Student: The site on this HTH marR-type domain-containing protein is largely helical, with greasy side chains running between charged and polar ones. How does a minibinder cover the grease while accommodating the charges?

The target sequence is: MKNKLDKLASLKLLSQAMLDFELKKYEVIAKFAETSDWNQVYVNDSRYELIRLIMVSNFITKGFFTMSDLVGTTNLNTRSIERLISRATKQGYFKKIPSRDKRVIEYHPTEEAFSMVAMHLSIYQVLANSLGPSVKSILEKTVGVSLDQINEVISELVESK

The starting binder is: DDDDDDKKVMFIFQALIFLMEFGNPPSEELKERIIRFLRRINTPAARRFIRFLRIVLEIQRSQ

Predicted starting complex, target first:
């Protein structure tokens, strides 16, 4: 049981490191891409900021997010988050649903939001492959974990009983 | 415990996103093992992740 608790604590630390990187990823990639024109086309896509906000809200676990999920875990200006979410909702990426007690508004991602995330991940995969091994190494140092570490943890989790 | 299972599901989701953004997607074998794991867990979170993963595979095939 102690080993299981230690693994859960390690997963929490790794999850926090990846979350911190997702919140700063735009700035990190832009810094490495300052000498390349192709990065300005893809890295400056404002829809990627929205994707990061969706991802950091843990929508997988509960199917929705609230403003407090975003404001409490990011350094982003609350007004900027509100404008971004309002535009995304009008574009069909979220459905606004008041909670049962009407204290908060739940934002439920639609199929279109999932498709946008998947499409942008494919674009960033191509960009990351273009940056080469030295840039990947610098990014790993920034995050504090290696890609091999992450693959090993996934393998362990899917094989655990 | 469903809470522990969903923590694993969330970690795998975050990790998959992270690997793909670094241009290092999991192998097809690992993807299939992830899907089998998620089907075994079968929580609402796991089912949402399976749906997301199928969308990702569809887009990758079209490229």
């Amino acid at each position: 049981m102690k080993n299981k608790l230690d693994k859960l604590a390690s997963l929490k630390l790794l999850s926090q490191a990846m979350l911190d990187f997702e919140l700063k990823k735009y700035e990190v990639i832009a810094k490495f891409a300052e000498t390349s024109d192709w990065n300005q086309v893809y890295v400056n896509d404002s829809r990627y900021e929205l994707i990061r906000l969706i991802m950091v809200s843990n929508f997988i676990t509960k199917g929705f997010f609230t403003m407090s999920d975003l404001v409490g875990t990011t350094n982003l200006n609350t007004r900027s988050i509100e404008r971004l979410i309002s535009r995304a909702t009008k574009q069909g990426y979220f459905k606004k649903i008041p909670s049962r007690d009407k204290r908060v508004i739940e934002y439920h991602p639609t199929e279109e939001a999932f498709s946008m995330v998947a499409m942008h991940l494919s674009i960033y995969q191509v960009l990351a492959n273009s940056l080469g091994p030295s840039v990947k190494s610098i990014l790993e140092k920034t995050v504090g974990v290696s890609l091999d570490q992450i693959n090993e943890v996934i393998s362990e989790l899917v094989e655990s009983k | 415990d469903d809470d522990d299972d969903d923590k694993k599901v969330m970690f795998i989701f975050q990790a998959l996103i992270f690997l793909m953004e670094f241009g290092n997607p999991p192998s097809e074998e690992l993807k299939e093992r992830i899907i089998r794991f998620l089907r075994r867990i079968n929580t609402p979170a796991a089912r949402r992740f399976i749906r997301f993963l199928r969308i990702v595979l569809e887009i990758q095939r079209s490229q």

Tutor: Mutations in the binder let us explore that, each mutant being compared with the parent sequence, the best design so far. All structures and effects on binding here come from computation, not experiment.

Student: Verdict on Met20→Leu/Phe49→Leu?

Tutor: Beneficial, by prediction. In the first helix, Met20 only grazes target Leu121 and Gln125, whereas leucine rests against Leu121. In the third, Leu49 meets target Ile60, which phenylalanine hardly reaches. Both plausibly improve the hydrophobic fit, though neither can be credited alone. This becomes the parent sequence.

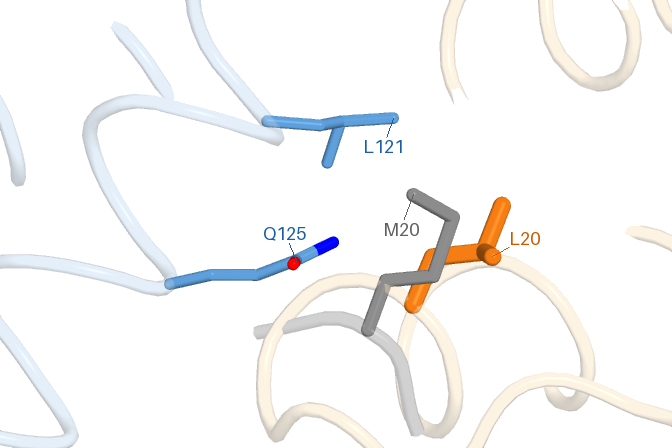
Met20→Leu near Leu121 and Gln125, with the old side chain gray, the new one orange and target residues blue. Each close-up shows one of several predicted models, with close polar atoms joined by dashes; the text goes by what most predictions agree on, which may be fewer bonds.

Student: Is Gln14→Lys/Leu19→Phe a help, a hindrance, or neither?

Tutor: A large predicted hindrance. Gln14, in the first helix, hydrogen-bonds to target Ser15, while lysine merely brushes it. Phe19 keeps leucine's contacts with target Leu147, Ile150 and Asn151 and adds Ile154. The lost bond or the bulkier ring may be responsible.

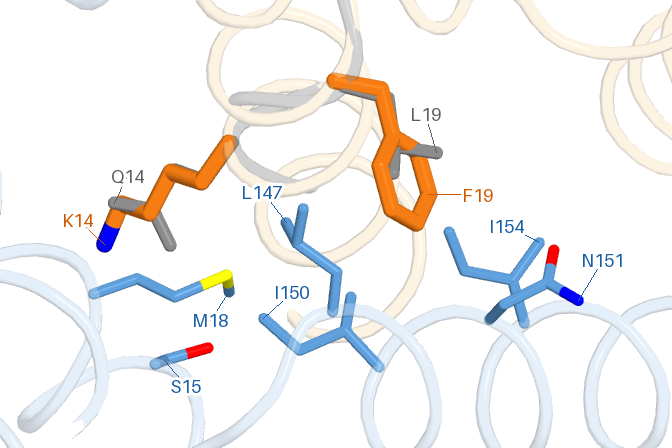
Leu19→Phe and Gln14→Lys with target Ser15, Leu147, Ile150 and Asn151.

Student: If Ile17→Phe/Arg48→Tyr were the only difference from the parent sequence, would binding stay the same?

Tutor: No, it is predicted to fall sharply. In the parent sequence, Ile17 touches target Leu53 and Leu121, and Arg48, in the third helix, hydrogen-bonds to the backbone of target Ile60. The mutant cannot be placed reliably, so poor accommodation of the rings is only a guess.

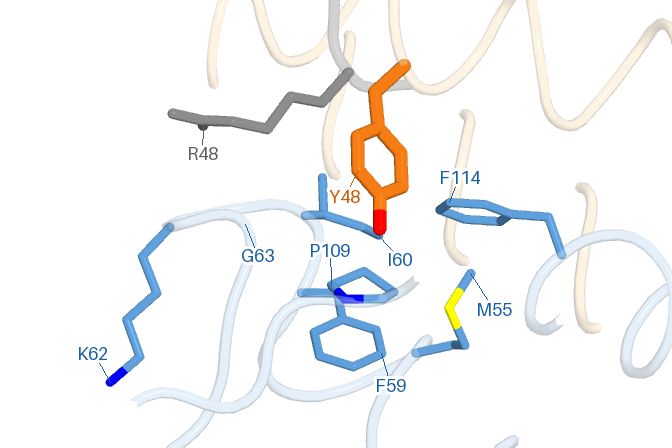
Arg48→Tyr near target Phe59, Ile60, Lys62 and Gly63.

Student: Would Ala15→Leu/Leu49→Glu mature affinity?

Tutor: No, modelled affinity erodes badly. Alanine touches target Ile154, and leucine adds Ile150 and Val153, but binder Phe11 loses target Met18 and Val153, suggesting crowding. Glu49 still meets target Ile60, now setting a charge against a greasy side chain.

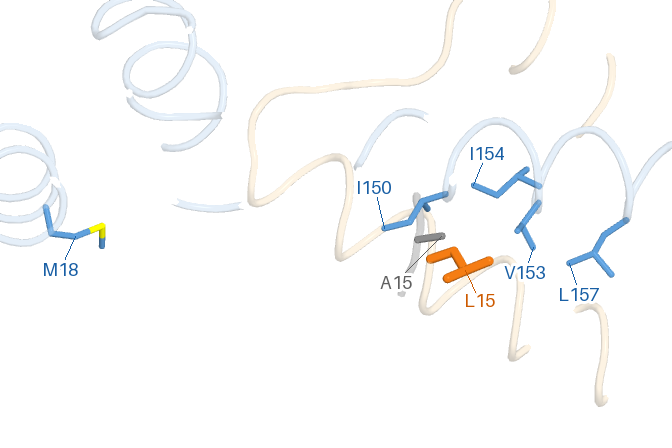
Ala15→Leu among target Ile150, Val153 and Ile154.

Student: What verdict would you give Phe11→Asn/Phe37→Val?

Tutor: Unfavourable; predicted binding goes down. Phe11, in the first helix, fills a pocket of target Leu11, Leu14, Met18, Val153 and Leu157. Small, polar asparagine retains only Leu157. In the second helix, Val37 keeps target Val158 but gives up Leu157. Both probably bury less hydrophobic surface.

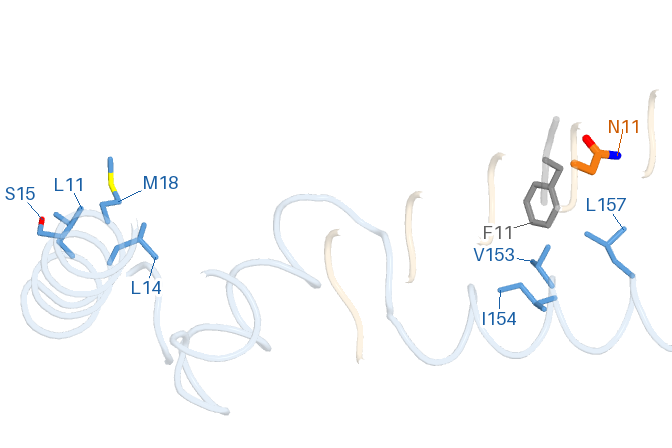
Phe11→Asn with target Leu11, Leu14, Met18, Val153 and Leu157.

Student: Tag Leu19→Arg/Leu30→Val as better, worse or tie.

Tutor: Worse, as computed. Arg19 hydrogen-bonds to the backbone of target Leu147 but abandons leucine's packing on Leu147 and Ile150. In the second helix, Leu30 lies against target Ile154 and Ser155, while the shorter valine holds no lasting contact. The new bond apparently cannot repay these losses.

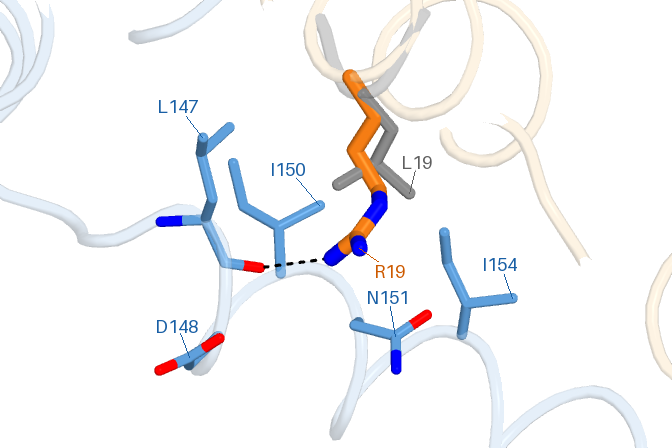
Leu19→Arg beside target Leu147, Ile150 and Asn151.

Student: Verdict on Met10→Thr/Pro26→Leu?

Tutor: Detrimental, the prediction says. Met10, in the first helix, exchanges packing on target Ser57 and Ile60 for threonine's hydrogen bond to Thr61. Loop position 26 only skims target Asn151 either way. Losing proline might loosen that loop, since nearby binder Asn24 drops its bond to target Asp148.

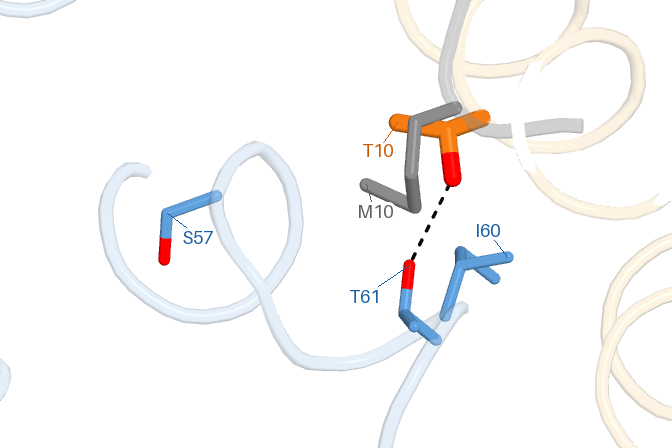
Met10→Thr near target Ser57, Ile60 and Thr61.

Student: Does Phe18→Met/Leu20→His help, hinder, or neither?

Tutor: Neither, really; predicted binding is about level. Methionine keeps the ring's contacts with target Met18, Phe21 and Leu139, trading Glu22 for Val143, so a flexible hydrophobe seems acceptable here. His20 has only a glancing contact with target Leu121. The parent sequence stays.

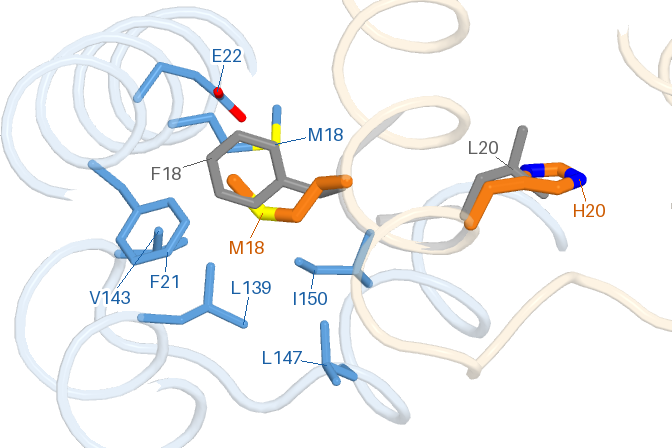
Phe18→Met and Leu20→His with target Met18, Phe21, Leu139 and Val143.

Student: With Glu21→Val/Arg33→Ile as the only difference, would binding stay the same?

Tutor: No, a steep decrease is expected. Glu21, in the first helix, forms a salt bridge with target Lys25, despite the nearby acids Glu22 and Glu49; valine just touches Tyr124. In the second helix, Arg33 bonds to target Ser155 and Glu159, whereas isoleucine leans on Val158. Losing both charge pairs probably matters, and binder Phe11 also sheds much of its pocket.

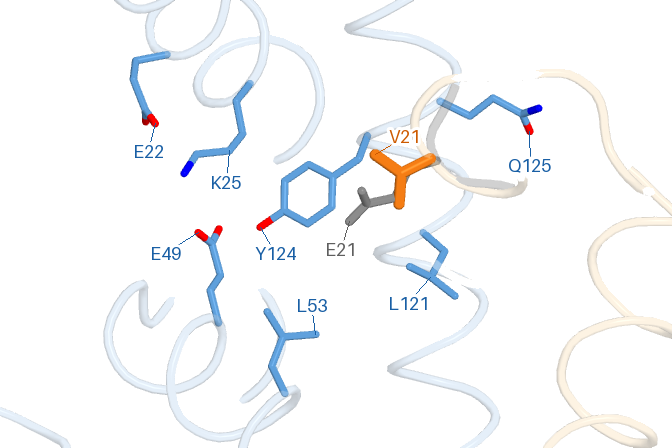
Glu21→Val near target Glu22, Lys25, Glu49 and Tyr124.

Student: Would Phe11→Met/Ala45→Ile count as affinity-maturing?

Tutor: No, predicted affinity drops greatly. Methionine reaches target Leu11 and Leu157 but misses Leu14, Met18 and Val153, so greasiness alone may not fill this pocket. In the third helix, Ile45 adds target Thr61 to alanine's contact with Ile60, and its separate effect is unknown.

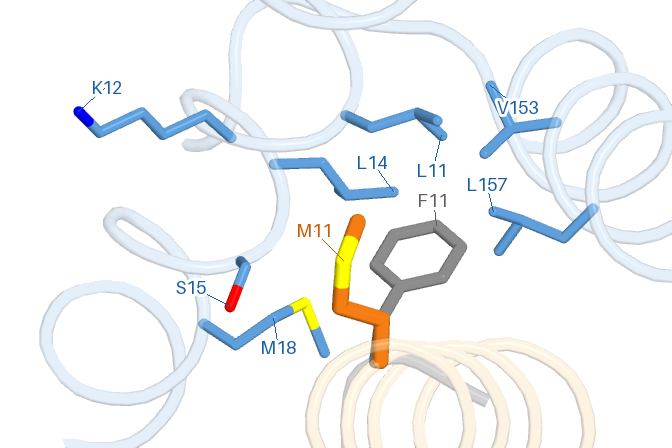
Phe11→Met among target Leu11, Leu14, Met18, Val153 and Leu157.

Student: What verdict would you give Phe11→Leu/Asn24→Ser?

Tutor: Strongly unfavourable; modelled binding goes down. Of the ring's partners, leucine retains only target Leu11. In the loop, serine loses asparagine's hydrogen bond to target Asp148 and scarcely reaches Leu147 and Asn151. Both replacements look too small.

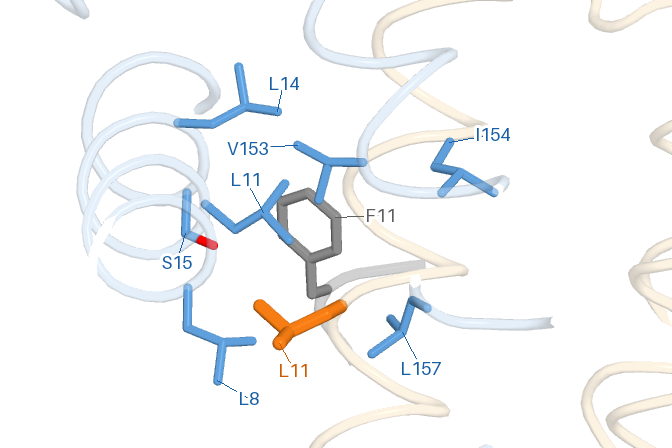
Phe11→Leu with target Leu11, Leu14, Val153 and Leu157.

Student: Better, worse or tie for Asp4→Glu/Ile55→Met?

Tutor: Worse, by prediction. Near the binder's N-terminus, Asp4 grazes target Leu8, and glutamate finds no stable partner. In the third helix, methionine meets target Glu111 and Phe114 just as isoleucine does. These small differences don't explain the decline.

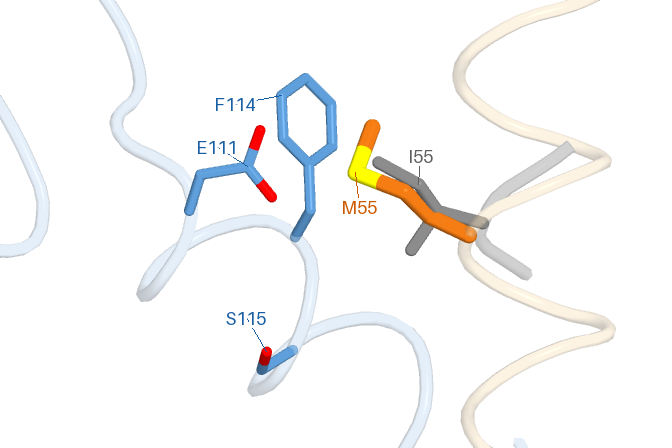
Ile55→Met beside target Glu111, Phe114 and Ser115.

Student: Verdict on Phe22→Ile/Phe52→Trp?

Tutor: Detrimental in the model. At the end of the first helix, isoleucine keeps target Phe21, Leu139 and Leu147 but loses the ring's reach to Tyr124, Ala128 and Val135. In the third helix, Trp52 stays on target Phe114 and Val117, swapping Val56 for Leu121. Thinner packing at 22 or extra bulk at 52 could be the cause.

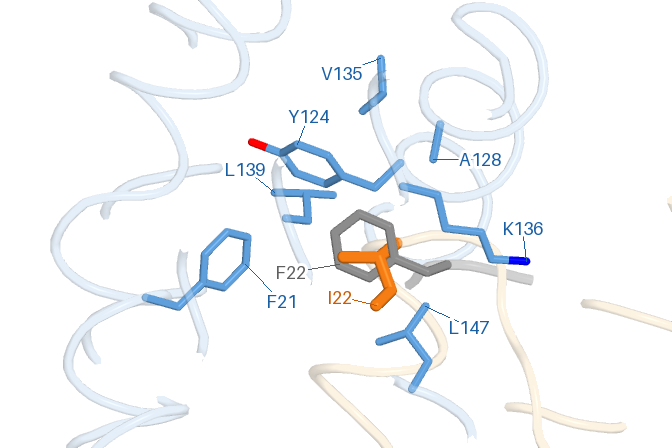
Phe22→Ile among target Phe21, Tyr124, Val135, Leu139 and Leu147.

Student: Is Met10→Glu/Ile55→His a help, a hindrance, or neither?

Tutor: A predicted help. Histidine keeps isoleucine's contact with target Phe114, adds Ser115 and hydrogen-bonds to Glu111, which neither isoleucine nor methionine can do with its side chain. Glu10 lies against target Asn58 instead of Ser57 and Ile60. Polar residues may suit these partly polar surroundings, though the credit cannot be divided. Both mutations join the parent sequence.

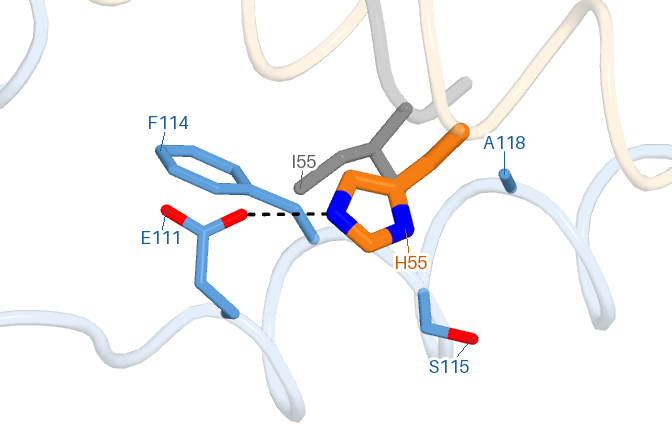
Ile55→His with target Glu111, Phe114 and Ser115.

Student: If only Phe11→Leu/Glu21→Arg differed from this parent sequence, would binding stay the same?

Tutor: No, computed binding decreases greatly. Leucine holds only target Leu157 in the pocket. Arg21 lies along target Leu53, Leu121 and Tyr124, forfeiting glutamate's salt bridge to Lys25 and its hydrogen bond to Tyr42. Either loss could be costly.

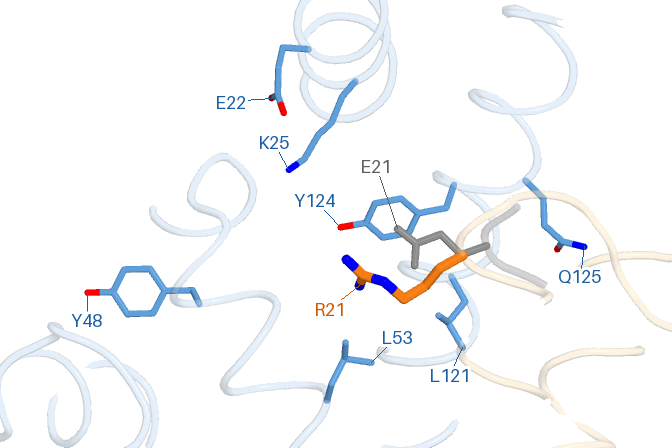
Glu21→Arg near target Lys25, Leu53, Leu121 and Tyr124.

Student: Would Leu19→Ala/Ile34→Thr mature affinity?

Tutor: No, it is predicted to erode it severely. In the parent sequence, Leu19 covers target Leu147, Ile150 and Asn151, and Ile34, in the second helix, covers Ile154. No trustworthy arrangement emerges for the mutant. Shrinking both might weaken the interface or the binder's own core.

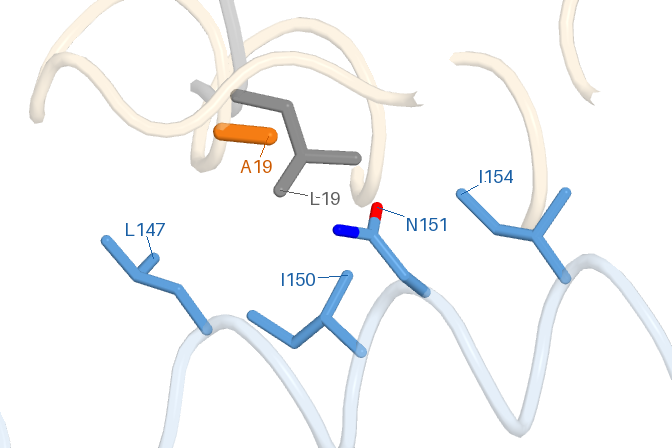
Leu19→Ala with target Leu147, Ile150, Asn151 and Ile154.

Student: What verdict would you give Glu21→Arg/Asn24→His?

Tutor: Very unfavourable for predicted binding. Arg21 pairs with target Glu49, but the links to Lys25 and Tyr42 disappear. His24 preserves the contacts with target Leu147 and Asp148, losing only the backbone bond to Asn151. That modest change casts suspicion on the arginine without proving it responsible.

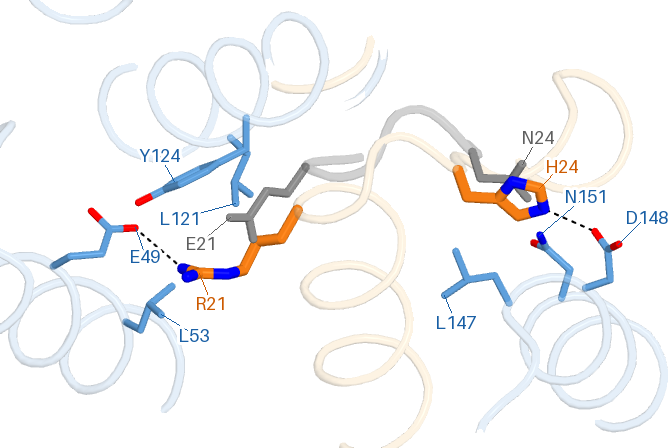
Glu21→Arg and Asn24→His with target Glu49, Tyr124, Leu147 and Asp148.

Student: Tag Glu21→Arg/Phe37→Lys as better, worse or tie.

Tutor: Much worse, as modelled, although Arg21 forms salt bridges with target Glu22 and Glu49. Lys37 keeps the ring's contact with target Val158 and hydrogen-bonds to the backbone of Ser160. Every Arg21 mutant fares badly and loses binder Phe13's contact with target Phe59, suggesting that arginine shifts the first helix, though it never appears alone.

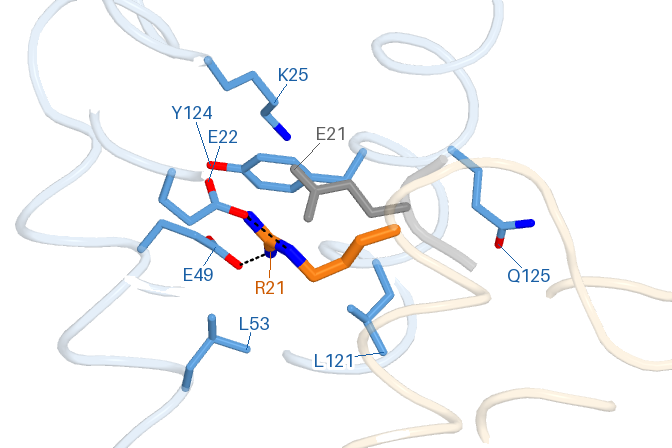
Glu21→Arg among target Glu22, Lys25, Glu49 and Tyr124.

Student: Which design is best overall?

Tutor: The one carrying Met10→Glu/Met20→Leu/Phe49→Leu/Ile55→His. It has a confidently modelled interface and is predicted to bind far better than the starting binder.

Its sequence is: DDDDDDKKVEFIFQALIFLLEFGNPPSEELKERIIRFLRRINTPAARRLIRFLRHVLEIQRSQ

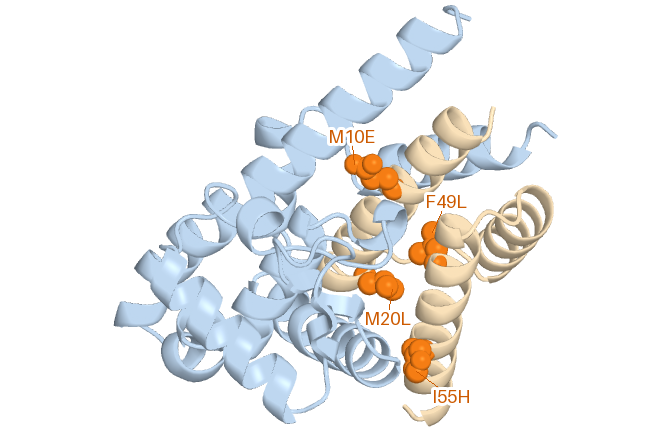
The final complex, with the target pale blue, the binder pale orange and side chains that differ from the start as orange spheres.

Student: So what does this target want from a binder?

Tutor: The predictions favor a hydrophobic first helix with well-matched side chains, although paired mutations make each preference an inference. Binder Phe11 fills the pocket between target Leu14, Met18 and Val153, and every mutant replacing it does worse. Position 15 appears to need a small residue, 19 a leucine and 22 an aromatic ring, while 18 tolerates methionine. From the second helix, Leu30, Ile34 and Phe37 cover target Ile154 and Val158. Leucines at 20 and 49 are favored as a pair.

Around that packing, they favor specific polar partners: binder Gln14 for target Ser15, Glu21 for Lys25 and Tyr42, Asn24 for Asp148, Arg33 for Ser155, Arg48 for the Ile60 backbone, and His55, accompanied by Glu10, for Glu111. They argue against shrinking the hydrophobic anchors, adding bulk at 15 or 19, and reversing the charge at 21, however inviting the target's neighbouring acids look.